Biochemist: The target is an ester cyclase from Pseudomonadota: MPTLQDVYLACLDCLNRQAFDELGTFVDDTVEHNGRPFGLSGYRDMLVNDFADIPDLRFEADILVSDANRIAARLSFDCTPKAAFMGLPVNGRKVQFCEHVFYEFGHNKIRRVWSVIDKAAIEHPLG

The starting nanobody, numbered sequentially along its chain, is: QVQLVESGGGLVQPGRSLRLSCAASGYSFLILRMAWYRQAPGKQRELVASITILGRTKYADSVKGRFTISRDNGKNTVYLQMNSLKPEDTAVYYCNVDSRDYWGQGTQVTVSS

Predicted structure:
């Protein structure tokens, strides 16, 4: 049987393939993101917009820790936002940053997400 | 107990090829990153190539275009295809998982005429 980490890695692969029509396999209809009730459609829209803003976006997991229904991940990014990103004037420069994220799962689908992005890693090289 | 078993080394002439493999066992977590390092006598161990579970690769500048890293996630096995070998590639080659401080015996690669 696939582990929760196997399910999560399949979700990341789905994102990296931009297979957003398959997202309902991994994300619950009532998903919350940082306390906001996005639902599946809102979560999908957020990701669609992320890839539109950052066409070379790719998710990679550096650290994965899990228990029965939760995952904590350190995700790393090496990508090129086209314009402003997190209020910073990235404007087509390649940047490296991480995201620390907790996920709560129900029935092998993501129900809640708590995410923090290391903005300082983007800001410092911009000078 | 994590065990790393490297194989595929040998003595070859410059310009030839070798394929290294490394099987990891005894690891209770998913292996998110697998890598090859090398160490020549009197030198520091250096990264040669790495590959993540999702397929992102990195290469040392000295081997780009000549070496190819790959992995079989189902077997926890990493490979290094080494083409156009040069004498400066002579070293003991080690595999590594998730940047942990666990090392096997390594496999000797010697490139000389």
């Amino acid at each position: 049987m696939p582990t929760l980490q196997d399910v999560y890695l399949a979700c990341l692969d789905c994102l990296n393939r931009q297979a957003f029509d398959e997202l309902g396999t991994f994300v619950d209809d009532t998903v919350e993101h940082n306390g906001r009730p996005f639902g599946l459609s809102g979560y999908r829209d957020m990701l669609v917009n992320d890839f539109a803003d950052i066409p070379d976006l790719r998710f990679e997991a550096d650290i994965l820790v899990s228990d029965a229904n939760r995952i904590a991940a350190r995700l790393s990014f090496d990508c090129t936002p086209k314009a402003a990103f997190m209020g910073l004037p990235v404007n087509g420069r390649k940047v490296q940053f991480c995201e620390h994220v907790f996920y709560e799962f129900g029935h092998n689908k993501i129900r809640r997400v708590w995410s923090v992005i290391d903005k300082a890693a983007i800001e410092h090289p911009l000078g | 107990q994590v065990q790393l078993v490297e194989s595929g080394g040998g003595l070859v002439q410059p310009g030839r090829s070798l394929r290294l493999s490394c099987a990891a066992s005894g690891y209770s977590f998913l292996i998110l990153r697998m890598a090859w390092y090398r160490q020549a006598p009197g030198k520091q161990r250096e990264l040669v190539a790495s590959i993540t579970i999702l397929g992102r690769t990195k290469y040392a500048d000295s081997v780009k275009g000549r070496f190819t890293i790959s992995r079989d996630n189902g077997k926890n096995t990493v490979y290094l295809q080494m083409n156009s070998l040069k004498p400066e590639d002579t070293a003991v080659y080690y595999c590594n998982v998730d940047s942990r401080d666990y090392w096997g015996q390594g496999t000797q690669v010697t490139v000389s005429s």

Structural biologist: The structures and outcomes here are computed by a model, so they are plausible but have not been measured.

Biochemist: What does G55K do in the nanobody's CDR2?

Structural biologist: G55 only grazes the target's R58. The substitution is predicted to weaken binding, and no reliable pose emerges. The loop may need glycine's backbone freedom here.

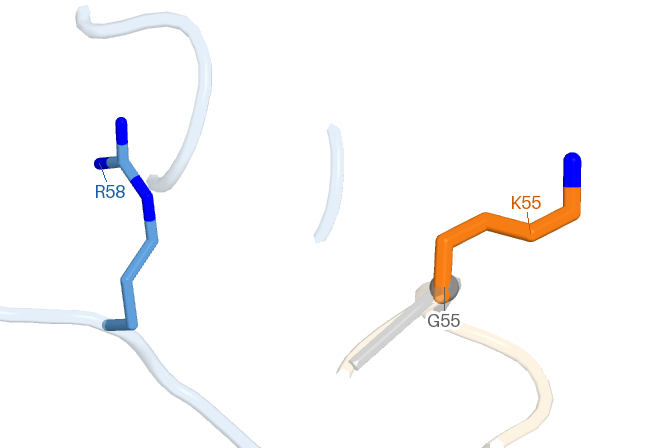
G55K beside the target's R58, with the old side chain gray, the new one orange and target residues blue. In every panel, a dashed line is a polar contact in that particular model; the text follows the consensus of the predictions, so the two can differ.

Biochemist: And I53L, in the same loop?

Structural biologist: I53 rests against L9 in a target helix. The variant ranks far lower, with no dependable placement. Leucine is just as hydrophobic, so isoleucine's branching near the backbone probably matters for fit or loop shape.

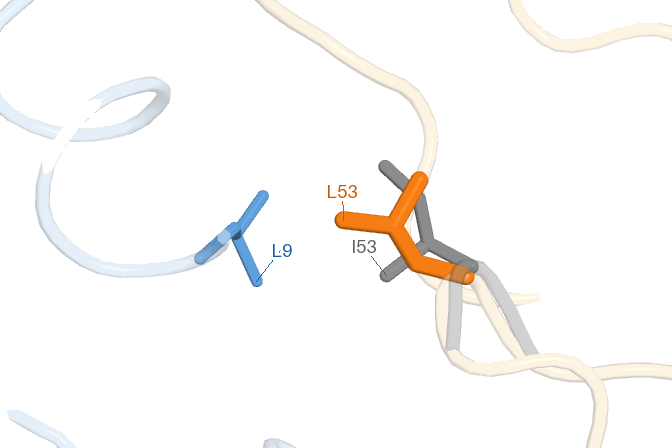
I53L overlaid on the earlier pose, near the target's L9.

Biochemist: What about G55A?

Structural biologist: This again replaces the glycine that brushes the target's R58. It is predicted to be strongly deleterious, leaving the pose uncertain. Since even a methyl group is poorly tolerated, space or backbone geometry seems a likelier explanation than lysine's charge.

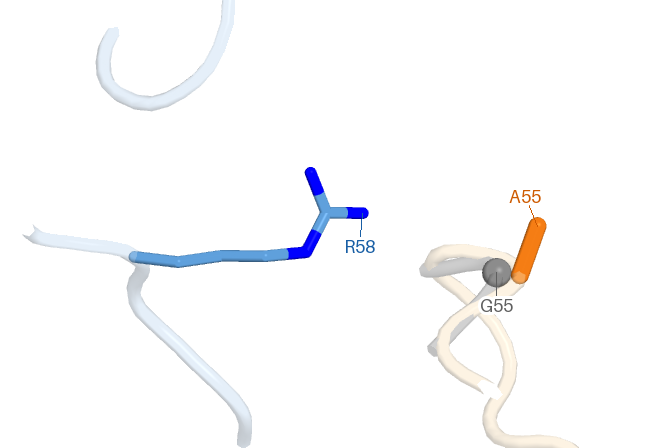
G55A overlaid on the earlier pose, near the target's R58.

Biochemist: How does L30H/T52Y fare?

Structural biologist: L30, in CDR1, lies against the target's Q5, while T52, in CDR2, touches and hydrogen-bonds to E60 on a target strand. The pair is predicted to strengthen binding and becomes the working design.

H30 hydrogen-bonds to the target's D6 and contacts L9, and Y52 lies across E60 and D62. The nanobody's L54 trades its backbone hydrogen bond to R58 for one to E60. The G55 backbone also bonds to E60, and R56 now bonds to the target's R58 backbone. CDR2 may be better seated, though neither substitution can be credited alone.

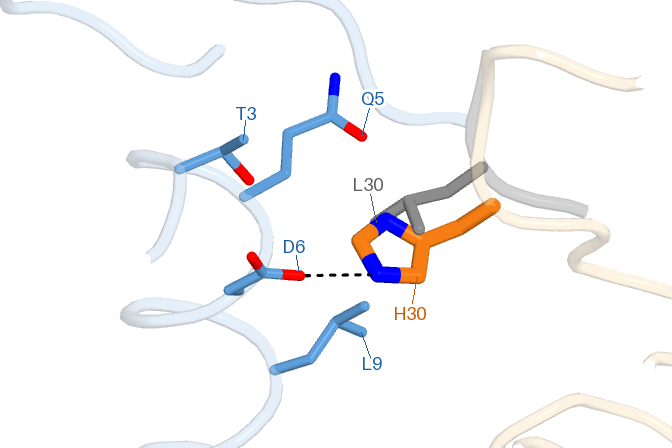
L30H with the target's T3, Q5, D6 and L9.

Biochemist: What happens with L32A/Y52G?

Structural biologist: L32, in CDR1, covers the target's I63 and L64, and Y52 covers E60 and D62. The variant is predicted to bind much worse and has no convincing pose. Both substitutions remove packing surface, but their effects cannot be separated.

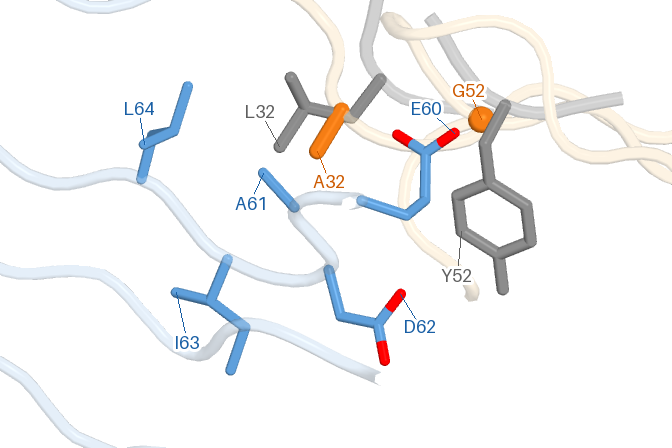
L32A/Y52G beside the target's E60 through L64.

Biochemist: And H30T?

Structural biologist: H30 has that hydrogen bond to the target's D6 and leans on L9. The change is predicted to be roughly neutral, so histidine stays. T30 only skims Q5, D6 and L9, which suggests that the histidine's contacts contribute little and that Y52 may matter more in the earlier pair.

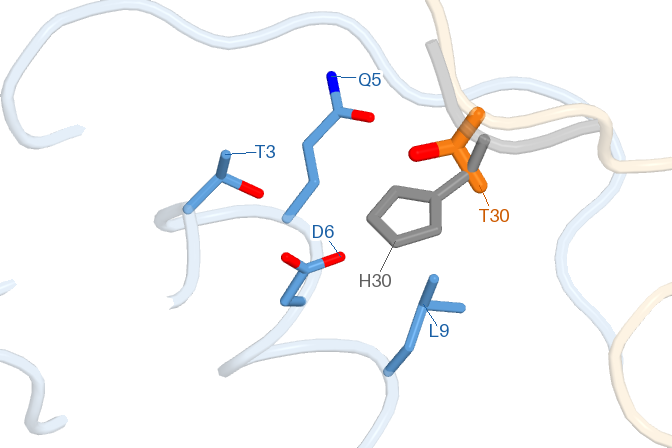
H30T with the target's T3, Q5, D6 and L9.

Biochemist: What does Y52P do?

Structural biologist: It replaces the ring lying over the target's E60 and D62. The modelled interaction gets much weaker, with no trustworthy pose. Proline lacks tyrosine's reach and constrains the backbone, and either could unsettle CDR2.

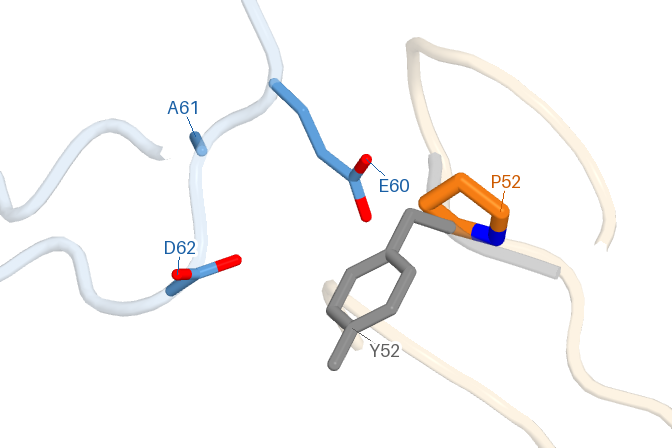
Y52P with the target's E60, A61 and D62.

Biochemist: How about L32S/L54Y?

Structural biologist: L32 contacts the target's I63 and L64, while L54 sits against L12 and E60 and bonds to E60 through its backbone. This variant ranks far lower and cannot be placed reliably. Serine gives up hydrophobic contact, and tyrosine adds bulk and a hydroxyl near the helix. Either or both could be responsible.

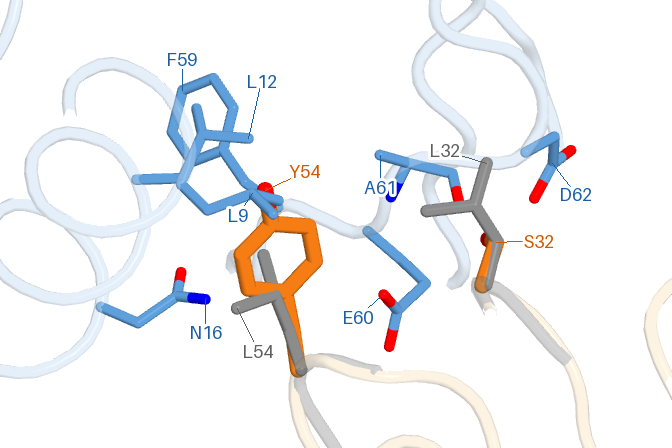
L32S/L54Y overlaid on the earlier pose, near the target's L9, L12, N16 and F59 through D62.

Biochemist: And L32Y/R56L?

Structural biologist: L32 has the same partners. R56, in CDR2, hydrogen-bonds to the backbone of the target's R58 and to both the backbone and side chain of S76. It also lies against E60 and F77, with its own backbone bonding to E60. The pair is predicted to weaken binding greatly, and no clear pose results. Tyrosine might crowd the strand, and leucine cannot make arginine's side-chain hydrogen bonds.

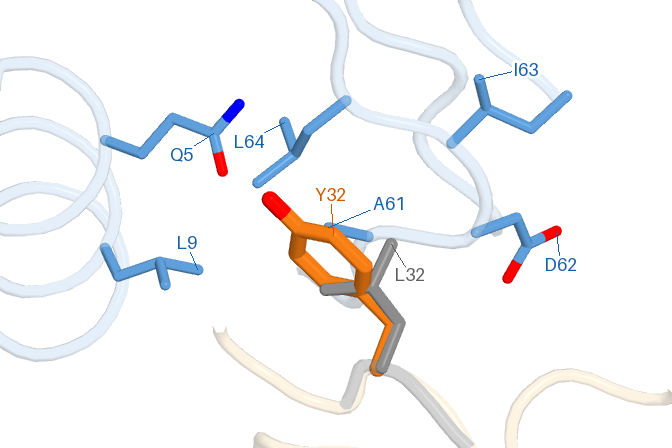
L32Y overlaid on the earlier pose, near the target's Q5, L9 and A61 through L64.

Biochemist: What about R56N on its own?

Structural biologist: That replaces the arginine linking the target's R58, E60, S76 and F77. It is predicted to bind far worse, without a credible pose. Asparagine can hydrogen-bond, but it is short and uncharged, so arginine's reach, and perhaps its charge on this acidic surface, appears important.

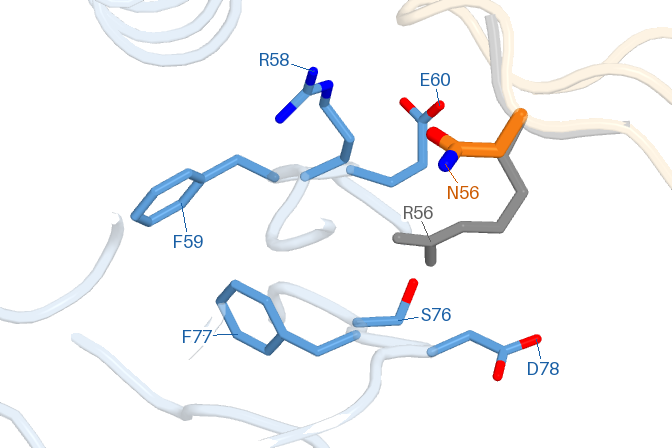
R56N overlaid on the earlier pose, near the target's R58 through E60 and S76 through D78.

Biochemist: How does L54E fare?

Structural biologist: L54 nestles between the target's L12 and E60. The modelled interaction gets far weaker and the placement becomes uncertain. A carboxylate would probably suit neither the nonpolar L12 nor the negatively charged E60.

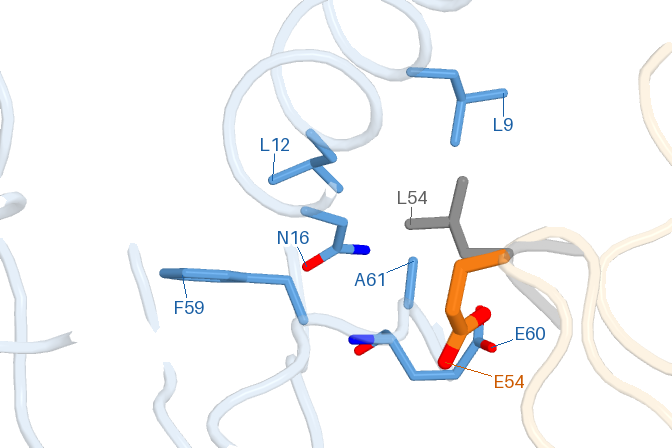
L54E overlaid on the earlier pose, near the target's L9, L12, N16 and F59 through A61.

Biochemist: And L54V?

Structural biologist: The same leucine, against the target's L12 and E60, gives way to a smaller hydrophobic residue. This is predicted to be strongly deleterious, again with no reliable pose. Valine may be too short to reach the helix, so hydrophobicity alone seems insufficient.

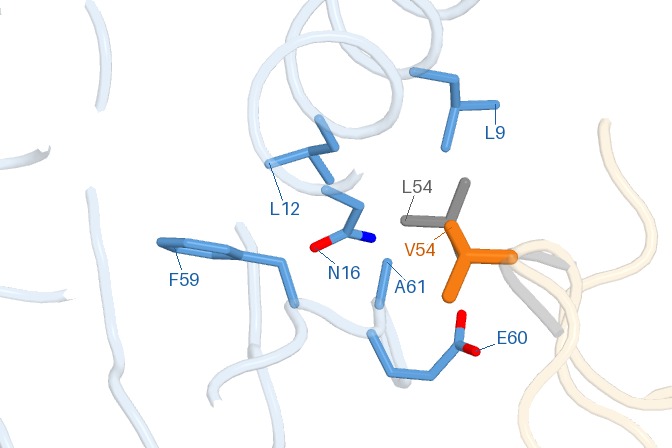
L54V overlaid on the earlier pose, near the target's L9, L12, N16 and F59 through A61.

Biochemist: What does R33K do in CDR1?

Structural biologist: R33 makes no consistent contact with the target. The variant ranks higher and becomes the working design. K33 makes none either, so the contacts do not explain the gain. An indirect effect on the nanobody's loops is possible.

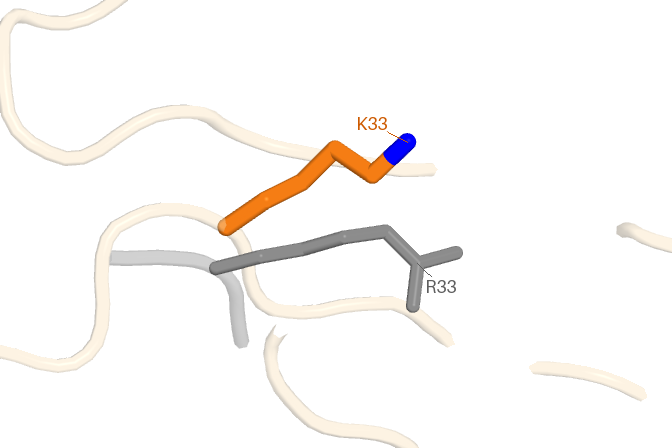
R33K, with no target residue close enough to be drawn.

Biochemist: What about Y52N?

Structural biologist: In the current working design, Y52 rests on the target's E60 and S76 and hydrogen-bonds to D62 and S76. Asparagine is predicted to weaken binding sharply, and the pose is unresolved. It is polar, but probably cannot span those residues as the ring does.

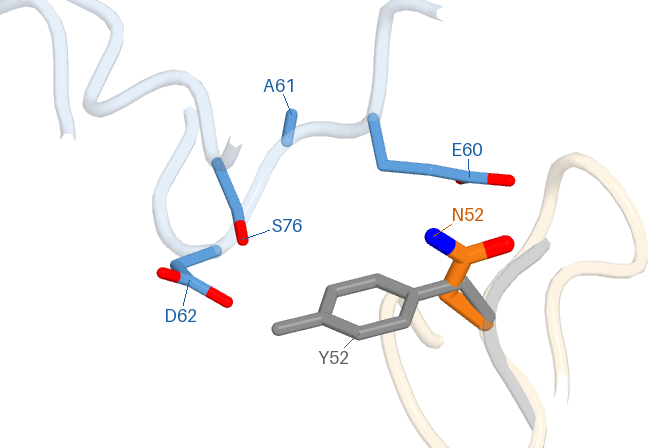
Y52N overlaid on the earlier pose, near the target's E60, A61, D62 and S76.

Biochemist: And Y52L?

Structural biologist: It replaces the same tyrosine bridging the target's E60, D62 and S76. The variant is predicted to bind worse, though the drop is smaller than with asparagine. L52 still touches E60, but the hydrogen bonds are gone, and the nanobody's L32 loses its contact with the target's A61. Bulk seems to supply part of what this position needs, while the ring and hydroxyl may supply the rest.

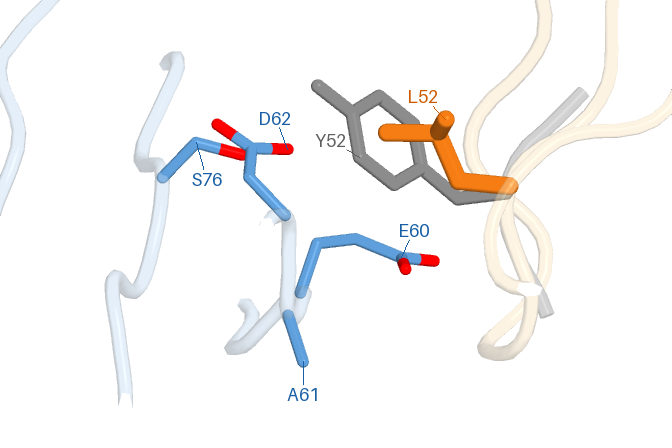
Y52L with the target's E60, A61, D62 and S76.

Biochemist: What happens with L54F?

Structural biologist: L54 contacts the target's L12 and E60, with its backbone bonded to E60. The modelled interaction gets stronger, and the substitution is carried forward. F54 keeps those contacts and extends to L9 and D13, while the nanobody's I53 no longer touches L9. The larger nonpolar ring probably covers the helix more fully. Tyrosine appeared here only alongside L32S, so that result does not rule out aromatic residues.

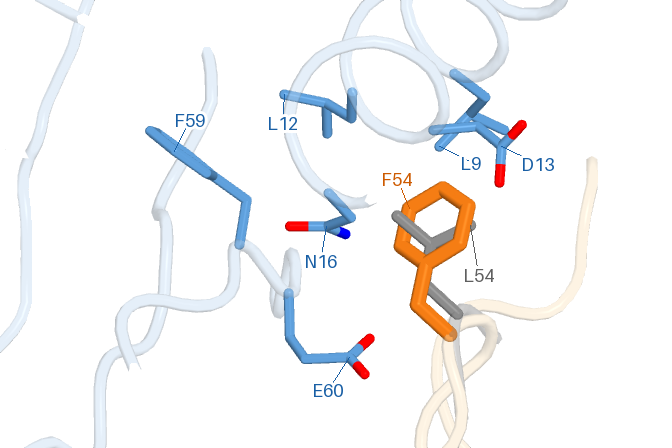
L54F with the target's L9, L12, D13, N16, F59 and E60.

Biochemist: Which design comes out best overall?

Structural biologist: The one carrying L30H/R33K/T52Y/L54F: QVQLVESGGGLVQPGRSLRLSCAASGYSFHILKMAWYRQAPGKQRELVASIYIFGRTKYADSVKGRFTISRDNGKNTVYLQMNSLKPEDTAVYYCNVDSRDYWGQGTQVTVSS

It is predicted to bind far better than the starting nanobody, although its modelled interface is only moderately confident.

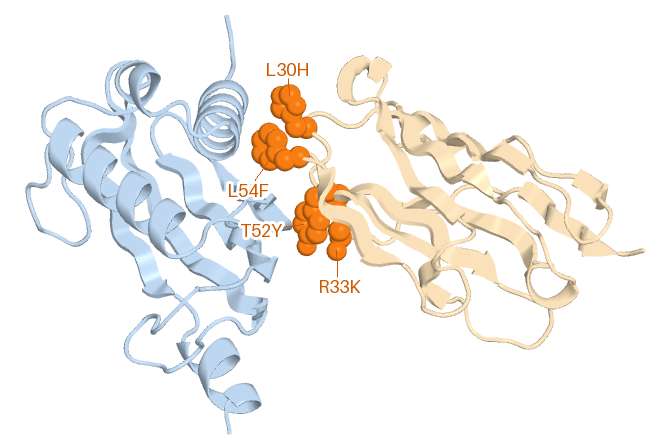
The whole final complex, with the target pale blue, the nanobody pale orange and side chains that differ from the start as orange spheres.

Biochemist: So what does this target want from a binder?

Structural biologist: The predictions favor a CDR2 that holds the target's E60 through backbone hydrogen bonds from positions 54, 55 and 56. Around that anchor, they favor tyrosine at 52 to span the target's E60, D62 and S76, and a large nonpolar side chain at 54, with phenylalanine the best tried, against L9, L12 and D13. Arginine at 56 supplies the reach to the target's R58 and S76 through D78. Isoleucine at 53 and glycine at 55 are preferred, possibly for loop shape.

In CDR1, L32 covers the target's A61 through L64 and seems worth keeping, though it was never changed alone. Position 30 accepts histidine or threonine, and lysine is favored at 33 for reasons that remain unclear. The predictions argue against adding a side chain at 55, shortening those at 52, 54 or 56, and putting a negative charge at 54.